Minibinder design against a DUF4157 domain-containing protein

The target is a DUF4157 domain-containing protein from Chloroflexota.

Target sequence: MQKNWIGNIPNANLKDYQRGRLYSAEEACLWGELEILSPKQVEDIIYKISQWAEINPPKLILEGNSIAYATADTICLPIPITRTMLFVAHEMSHVINYNGKNADHHGKYFAGTYLDVVKEFVAENTYYNLKKTFDFYKVKYFK

Starting binder sequence: GFEEIEKKRNKLFDEFMKVVDDPEMGSEEKIKLYEEYLKKANEIMEELKKLPPSDKVEYLKEKARELILSMQVMIIKEKKKLAQ

Computed backbone of the complex, before any changes:
Amino acid sequence: MQKNWIGNIPNANLKDYQRGRLYSAEEACLWGELEILSPKQVEDIIYKISQWAEINPPKLILEGNSIAYATADTICLPIPITRTMLFVAHEMSHVINYNGKNADHHGKYFAGTYLDVVKEFVAENTYYNLKKTFDFYKVKYFK
Amino acid sequence: GFEEIEKKRNKLFDEFMKVVDDPEMGSEEKIKLYEEYLKKANEIMEELKKLPPSDKVEYLKEKARELILSMQVMIIKEKKKLAQ
Repeated sequence: MQKNWIGNIPNANLKDYQRGRLYSAEEACLWGELEILSPKQVEDIIYKISQWAEINPPKLILEGNSIAYATADTICLPIPITRTMLFVAHEMSHVINYNGKNADHHGKYFAGTYLDVVKEFVAENTYYNLKKTFDFYKVKYFK
Repeated sequence: GFEEIEKKRNKLFDEFMKVVDDPEMGSEEKIKLYEEYLKKANEIMEELKKLPPSDKVEYLKEKARELILSMQVMIIKEKKKLAQ
């Protein structure tokens, strides 16, 4: 969940109209990406995504009793499912989105970024599947 | 109410992570525990669905969702070890 009390989250009052549909779409794709990354693997991929997106790497938190979340400068992946490639791509898309002009939580700019990150860092087949489920669940995405 | 359900979810999370982190427990025992925890986590989600909508209820639903998904993945992982 991305709330204004988590700190460095721009546009905190913007309504998150498609969050539920986006969750449904990504869950349909999750079972193709079940490998749980080690802490080193998570750190390495976050760095690579950050370089590609031309942002400062966020602070990584691998513990806690929260959901996975991201701000402009922090990513938290507290439990095993959150350290899979699709979850990492999702949260890093928040980091990228919150460092950009069009921060919209799970809006069309986030969704477009998420597709781009998945295509570049996860797998082209996973990108294709995610795009198809976005279309099926009526998730709007900018590109 | 909400506080009782939140305590249930937090206790279940702690129990689950203790098993995840146990290097001595075998896959068959882990699977049995994870399946029991998954049943409890699904019950918690059903209790949450009965509460009036609010930001804190939706946040706890998100925590329960991630916990359920983690349990399902861990069951698959342990079953694969046994099939080898």

All structures and effects on binding described here are computed predictions, not measurements.

The first mutant is Ser70→Asp. Ser70, in the binder's third helix, rests against target Ile81 and hydrogen-bonds to its backbone. The variant is predicted to associate less readily than the starting design, which remains the working design. Asp70 still touches Ile81 but loses the hydrogen bond, probably because a carboxylate cannot donate one as the serine hydroxyl can.

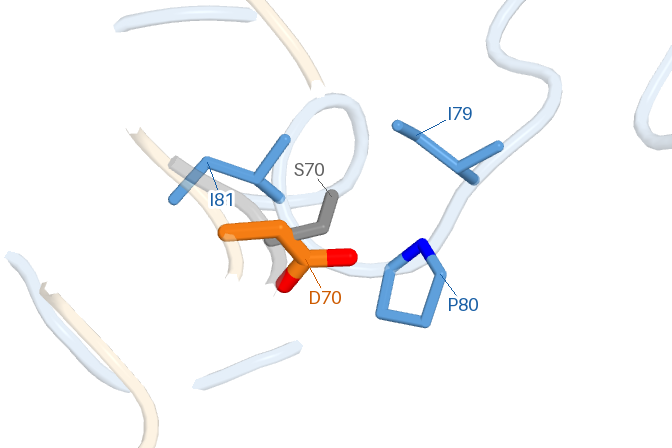
Ser70→Asp beside target Ile79, Pro80 and Ile81, with the old side chain gray, the new one orange and target residues blue. Only one of the repeated predictions is pictured each time, with dashes for its possible hydrogen bonds; the text counts only contacts that most of the models share.

Arg9→Lys + Tyr59→Lys changes the first and third helices. Arg9 hydrogen-bonds to target Asn65, and Tyr59 lies against target Ile67. This mutant is predicted to bind worse and is set aside. Lys9 keeps the hydrogen bond, whereas Lys59 finds no stable partner. Losing the ring's cover over Ile67 is the likelier cause, though the replacements are not tested separately.

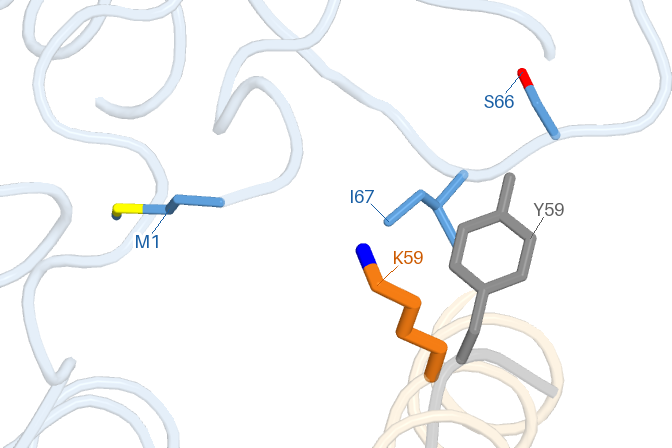
Tyr59→Lys with target Met1, Ser66 and Ile67.

Glu62→Leu + Val73→Asp alters two sites along the third helix. Glu62 forms a salt bridge with target Arg19 and touches Tyr23 and Ile67, while Val73 sits among target Trp31, Ile36 and Ile81. The pair is predicted to be very unfavorable for binding and is dropped. No reliable bound arrangement emerges, so new contacts cannot be assigned. Burying a charge in the nonpolar patch around Val73 would plausibly be costly.

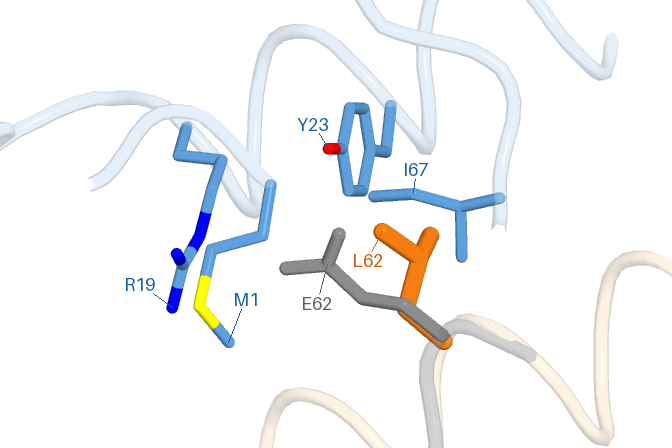
Glu62→Leu, laid onto the earlier design's pose, with target Arg19, Tyr23 and Ile67.

Glu62→Met + Val73→Leu replaces the same salt-bridging glutamate and the same valine against target Trp31, Ile36 and Ile81. In the prediction, this binder outperforms the working design and takes its place. Met62 gives up the salt bridge but stays against target Tyr23 and Ile67. Leu73 keeps the valine's partners and also reaches target Leu34 and Pro80. Fuller packing of this hydrophobic patch may explain the gain, although either replacement could contribute.

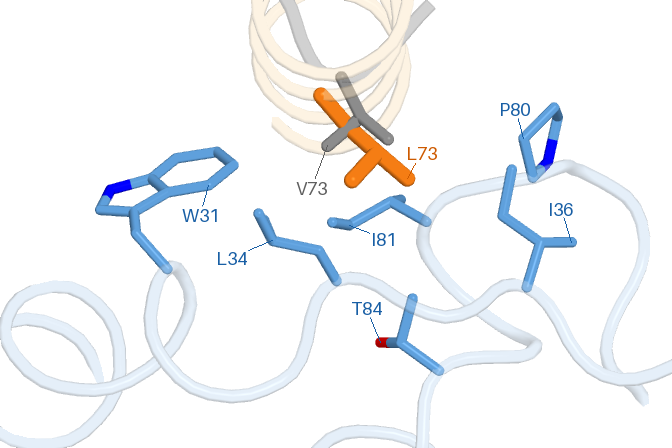
Val73→Leu among target Trp31, Leu34, Ile36, Pro80 and Ile81.

Phe13→His replaces a first-helix ring that leans on target Ile79. It is predicted to improve binding and joins the working design. His13 only grazes target Gly64, Asn65 and Ile79, while binder Met17 gains contact with Ile79 and binder Met74 with target Ile36. A smaller, more polar ring may suit this loop edge and let other side chains settle closer.

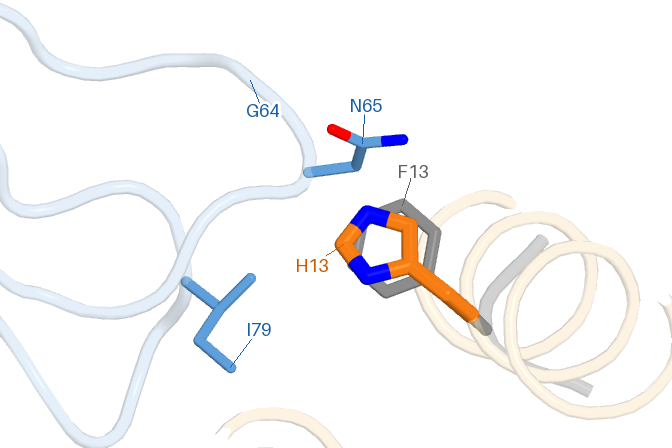
Phe13→His near target Gly64, Asn65 and Ile79.

In Arg9→Tyr + Lys77→Gln, the outgoing arginine by now only brushes target Asn65, and the lysine, late in the third helix, rests on target Ile36. With both replacements in place, predicted binding is stronger, and both are carried forward. Tyr9 remains marginal, but Gln77 hydrogen-bonds to the backbone of target Leu34, and binder Ser70 picks up target Ile79. The amide's bond to this loop is a plausible source of the gain, though its share is not isolated.

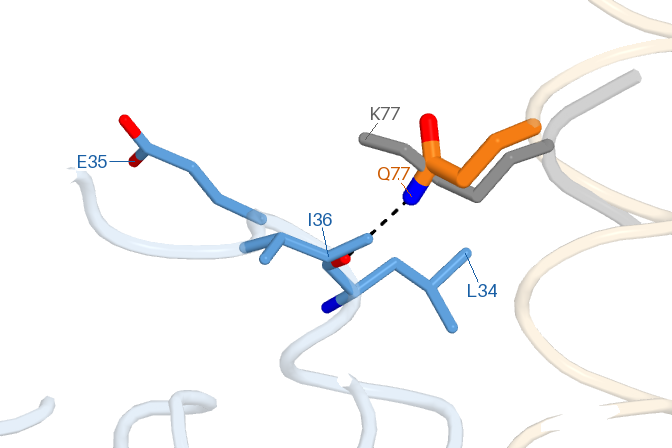
Lys77→Gln beside target Leu34, Glu35 and Ile36.

Asp55→Glu lengthens an acidic residue at the start of the third helix that touches target Met1. The mutant is expected to associate about as readily as the working design, which stays unchanged. Glu55 makes no lasting contact, suggesting that the touch on the target's N-terminus matters little.

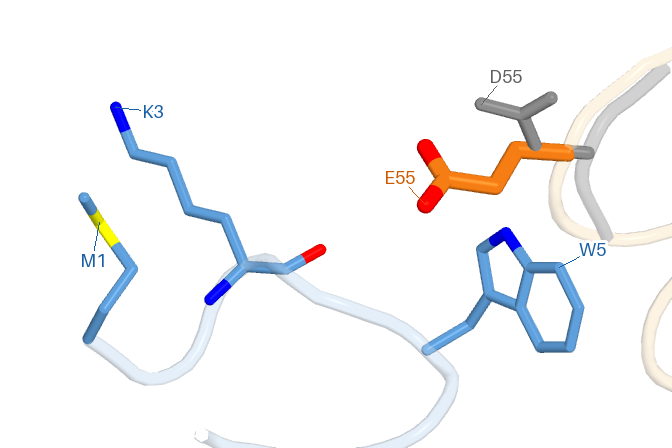
Asp55→Glu near target Met1, Lys3 and Trp5.

Next comes Tyr59→Glu + Glu66→Gln. In the working design, Tyr59 lies against target Trp5 and Ile67 and hydrogen-bonds to the Ile67 backbone. Glu66, in the middle of the third helix, touches target Ile67 and Phe87 and bonds to the backbone of Ala68. The variant is expected to bind worse and is not kept. Gln66 preserves the glutamate's contacts, but Glu59 has no steady partner, which points toward the missing tyrosine. Binder Arg65 also loses its packing on target Tyr23 and Glu27 and its salt bridge to Glu26.

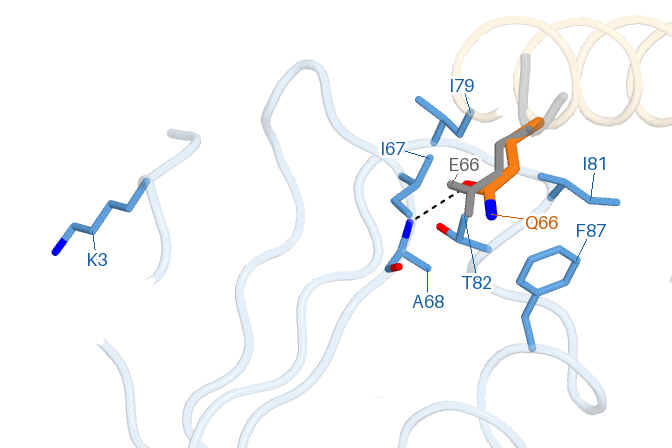
Glu66→Gln with target Ile67, Ala68 and Phe87.

Glu66→Tyr changes only the glutamate that bonds to the target's Ala68 backbone. It is computed to be unfavorable for binding, so Glu66 stays. Tyr66 still lies against target Ile67 and Phe87, but the hydrogen bond is gone, and binder Arg65 gives up the same contacts as in the previous mutant. Binder Phe16 and Ser70 now touch target Pro80, apparently without making up for the lost polar interactions.

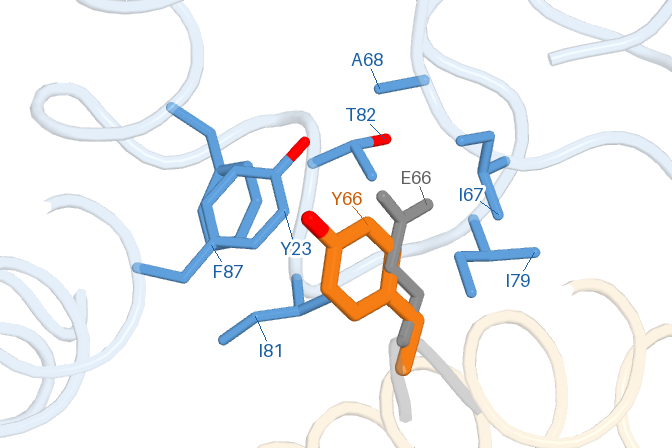
Glu66→Tyr with target Tyr23, Ile67, Ala68 and Phe87.

Ser70→Leu replaces the serine that now nestles against target Ile79 and Ile81 and bonds to the Ile81 backbone. This binder is predicted to underperform the working design by a wide margin and is discarded. Leu70 touches target Ile79, Pro80 and Ile81 but cannot make the hydrogen bond. In the binder's first helix, Asn10 and His13 lose target Asn65, and Met17 loses Ile79. Together with the aspartate result, this suggests a tight site that needs a small hydrogen-bond donor.

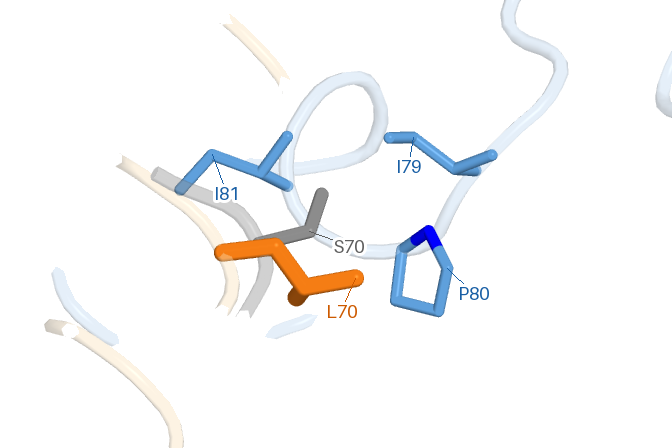
Ser70→Leu against target Ile79, Pro80 and Ile81.

Asp55→Tyr + Tyr59→Glu replaces the aspartate on target Met1 and the tyrosine on target Trp5 and Ile67. The combination is predicted to impair binding and is not adopted. Tyr55 scarcely reaches Met1, Glu59 again holds no stable contact, and binder Leu69 slips off target Phe87. A ring one helical turn away does not appear to stand in for Tyr59.

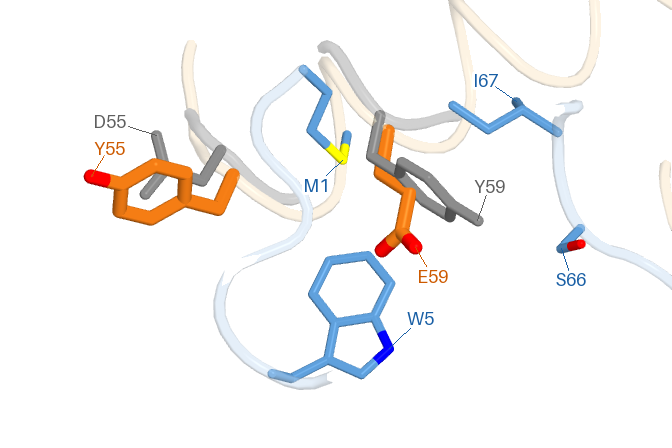
Asp55→Tyr + Tyr59→Glu near target Met1, Trp5, Ser66 and Ile67.

Glu66→Arg reverses the charge of the residue that touches target Ile67 and Phe87 and bonds to Ala68. With it in place, modelled binding is weaker, and the working design stands. Arg66 forms a salt bridge with target Glu26 and touches Ile81 and Phe87, leaving Ile67 and Ala68 behind. Binder Arg65 loses its own bridge to Glu26, along with packing on target Tyr23 and Glu27. The new salt bridge thus seems merely to replace an existing one, at the price of the backbone bond.

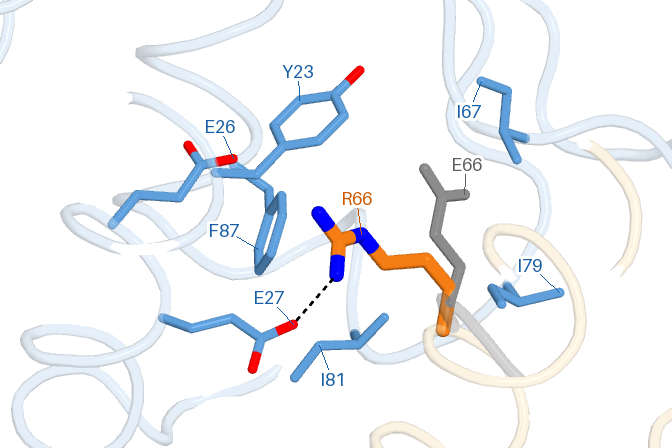
Glu66→Arg with target Tyr23, Glu26, Glu27, Ile81 and Phe87.

Lys63→Phe + Leu73→Trp puts two aromatics on the third helix. Lys63 touches target Asn65 and Ile67 and bonds to the Asn65 backbone, while Leu73 fills the patch formed by target Trp31, Leu34, Ile36, Pro80 and Ile81. The mutant is predicted to associate far less readily and is dropped. Its position on the target is too uncertain to read contacts from. Phenylalanine cannot supply the lysine's hydrogen bond, and tryptophan may overfill the patch, so either could be responsible.

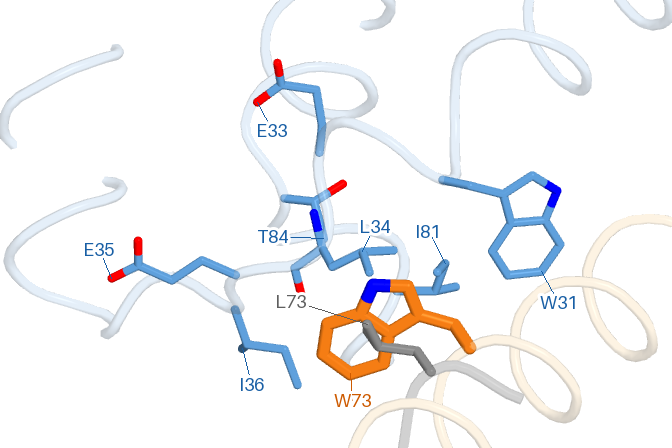
Leu73→Trp with target Trp31, Leu34, Ile36 and Ile81.

Tyr59→Asp + Leu73→Val replaces the ring on target Trp5 and Ile67 and returns the leucine in the Trp31 patch to its starting identity. This variant is predicted to bind much worse and is not kept. Asp59 makes no sustained contact, and Val73 holds target Leu34, Ile36 and Ile81 but falls short of Trp31 and Pro80. Binder Arg65 also loses contacts. Thinner packing at two separate sites could account for the size of the drop.

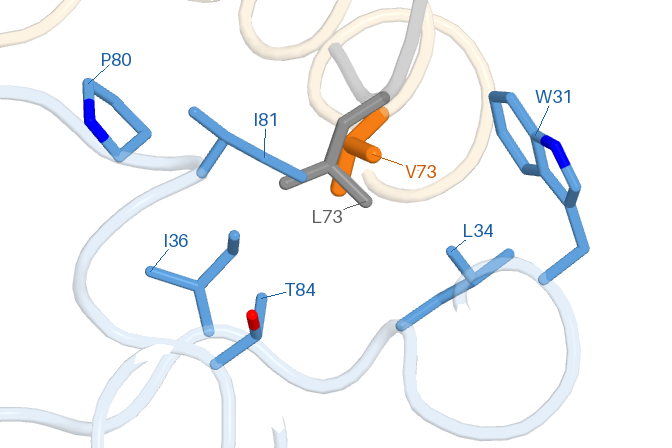
Leu73→Val among target Trp31, Leu34, Ile36, Pro80 and Ile81.

Leu73→Tyr + Gln77→Thr changes that same leucine and the glutamine bonded to the target's Leu34 backbone. The pair is computed to be strongly unfavorable for binding, and neither is retained. Tyr73 bonds to the backbone of target Leu30 and reaches Thr84 but leaves Pro80. The shorter Thr77 loses the Leu34 bond and only skims target Ile36. Binder Lys63 and Arg65 shed contacts too, hinting that the helix sits differently.

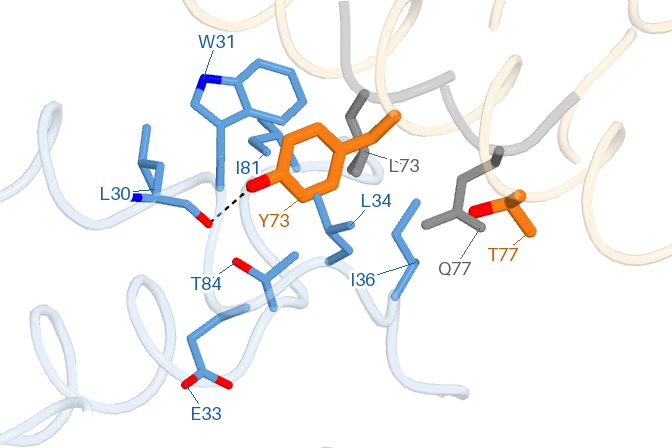
Leu73→Tyr + Gln77→Thr with target Leu30, Trp31, Leu34, Ile36 and Thr84.

Met17→Phe + Leu69→Met exchanges two hydrophobic residues. Met17 lies on target Ile79 and Pro80, and Leu69, in the third helix, sits among target Leu30, Trp31, Ile81 and Phe87. The binder is predicted to fall far behind the working design, which is kept. Both new residues retain the old partners, and Met69 adds target Glu27, while binder His13 loses target Asn65. These small shifts do not explain so large a decline.

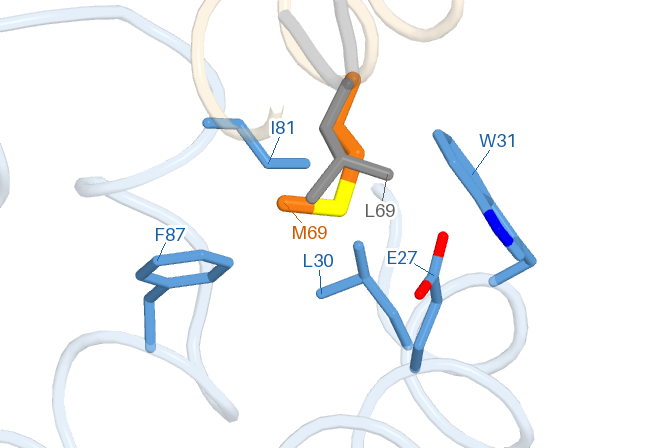
Leu69→Met among target Glu27, Leu30, Trp31, Ile81 and Phe87.

Met17→Leu + Leu73→Phe replaces the methionine on target Ile79 and Pro80 and the leucine in the Trp31 patch. It is expected to impair binding and is set aside. Leu17 keeps only Ile79, while Phe73 trades target Ile36 and Pro80 for Leu30 and Thr84. With both residues off Pro80, and binder His13 and Lys63 no longer resting on target Asn65, the fit against the target's loops appears looser.

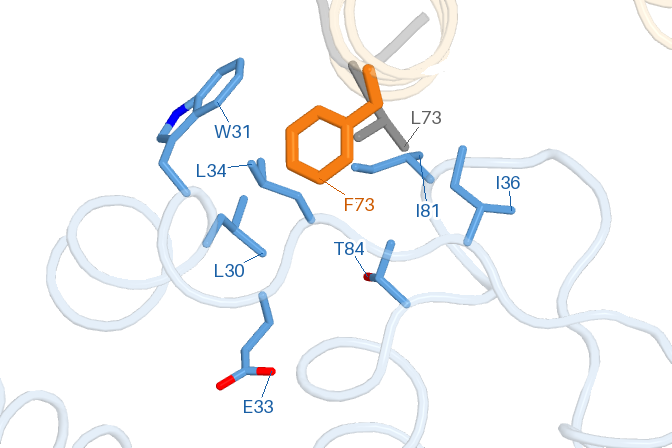
Leu73→Phe with target Leu30, Trp31, Leu34, Ile36, Ile81 and Thr84.

The best design overall carries Arg9→Tyr + Phe13→His + Glu62→Met + Val73→Leu + Lys77→Gln. It is predicted to bind far better than the starting design, with a confidently modelled interface.

Final binder sequence: GFEEIEKKYNKLHDEFMKVVDDPEMGSEEKIKLYEEYLKKANEIMEELKKLPPSDKVEYLKMKARELILSMQLMIIQEKKKLAQ

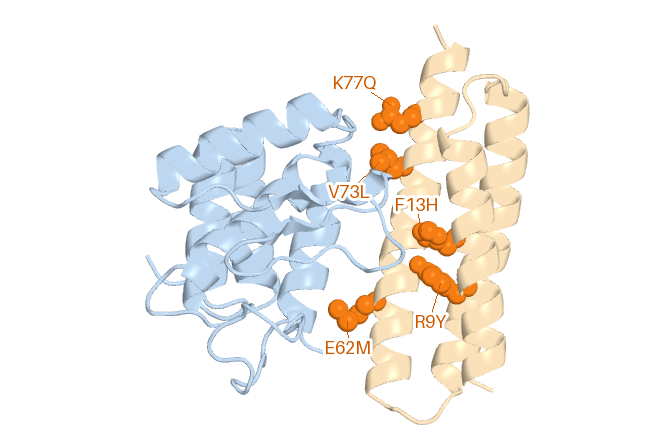
The whole final complex, with the target pale blue, the binder pale orange and side chains that differ from the start as orange spheres.

The predictions favor a binder whose third helix lays medium-sized aliphatic side chains over the target's hydrophobic surface. Leu69 covers target Leu30, Trp31 and Phe87, and Leu73 spans target Trp31, Leu34, Ile36, Pro80 and Ile81. Mutants with aspartate or an aromatic at binder position 73, or a return to valine, are all predicted to fare worse, though each carries a second replacement. Methionine suits binder positions 17, against target Ile79 and Pro80, and 62, against target Arg19 and Ile67, where a salt bridge appears dispensable.

Around this core, the predictions favor hydrogen bonds to the backbone of the target's loops: binder Tyr59 to Ile67, Lys63 to Asn65, Glu66 to Ala68, Ser70 to Ile81 and Gln77 to Leu34. Single replacements give the clearest support for small, polar serine at binder position 70, for glutamate over tyrosine or arginine at 66, and for histidine over phenylalanine at 13. Binder Arg65, paired with target Glu26 and Glu27, loses contacts in many of the mutants predicted to be weaker and looks worth preserving, whereas position 55 tolerates either acidic residue. The changes to avoid, on this evidence, are charged residues in place of Tyr59, charge or extra bulk at binder positions 70 and 73, and added packing that costs a backbone hydrogen bond.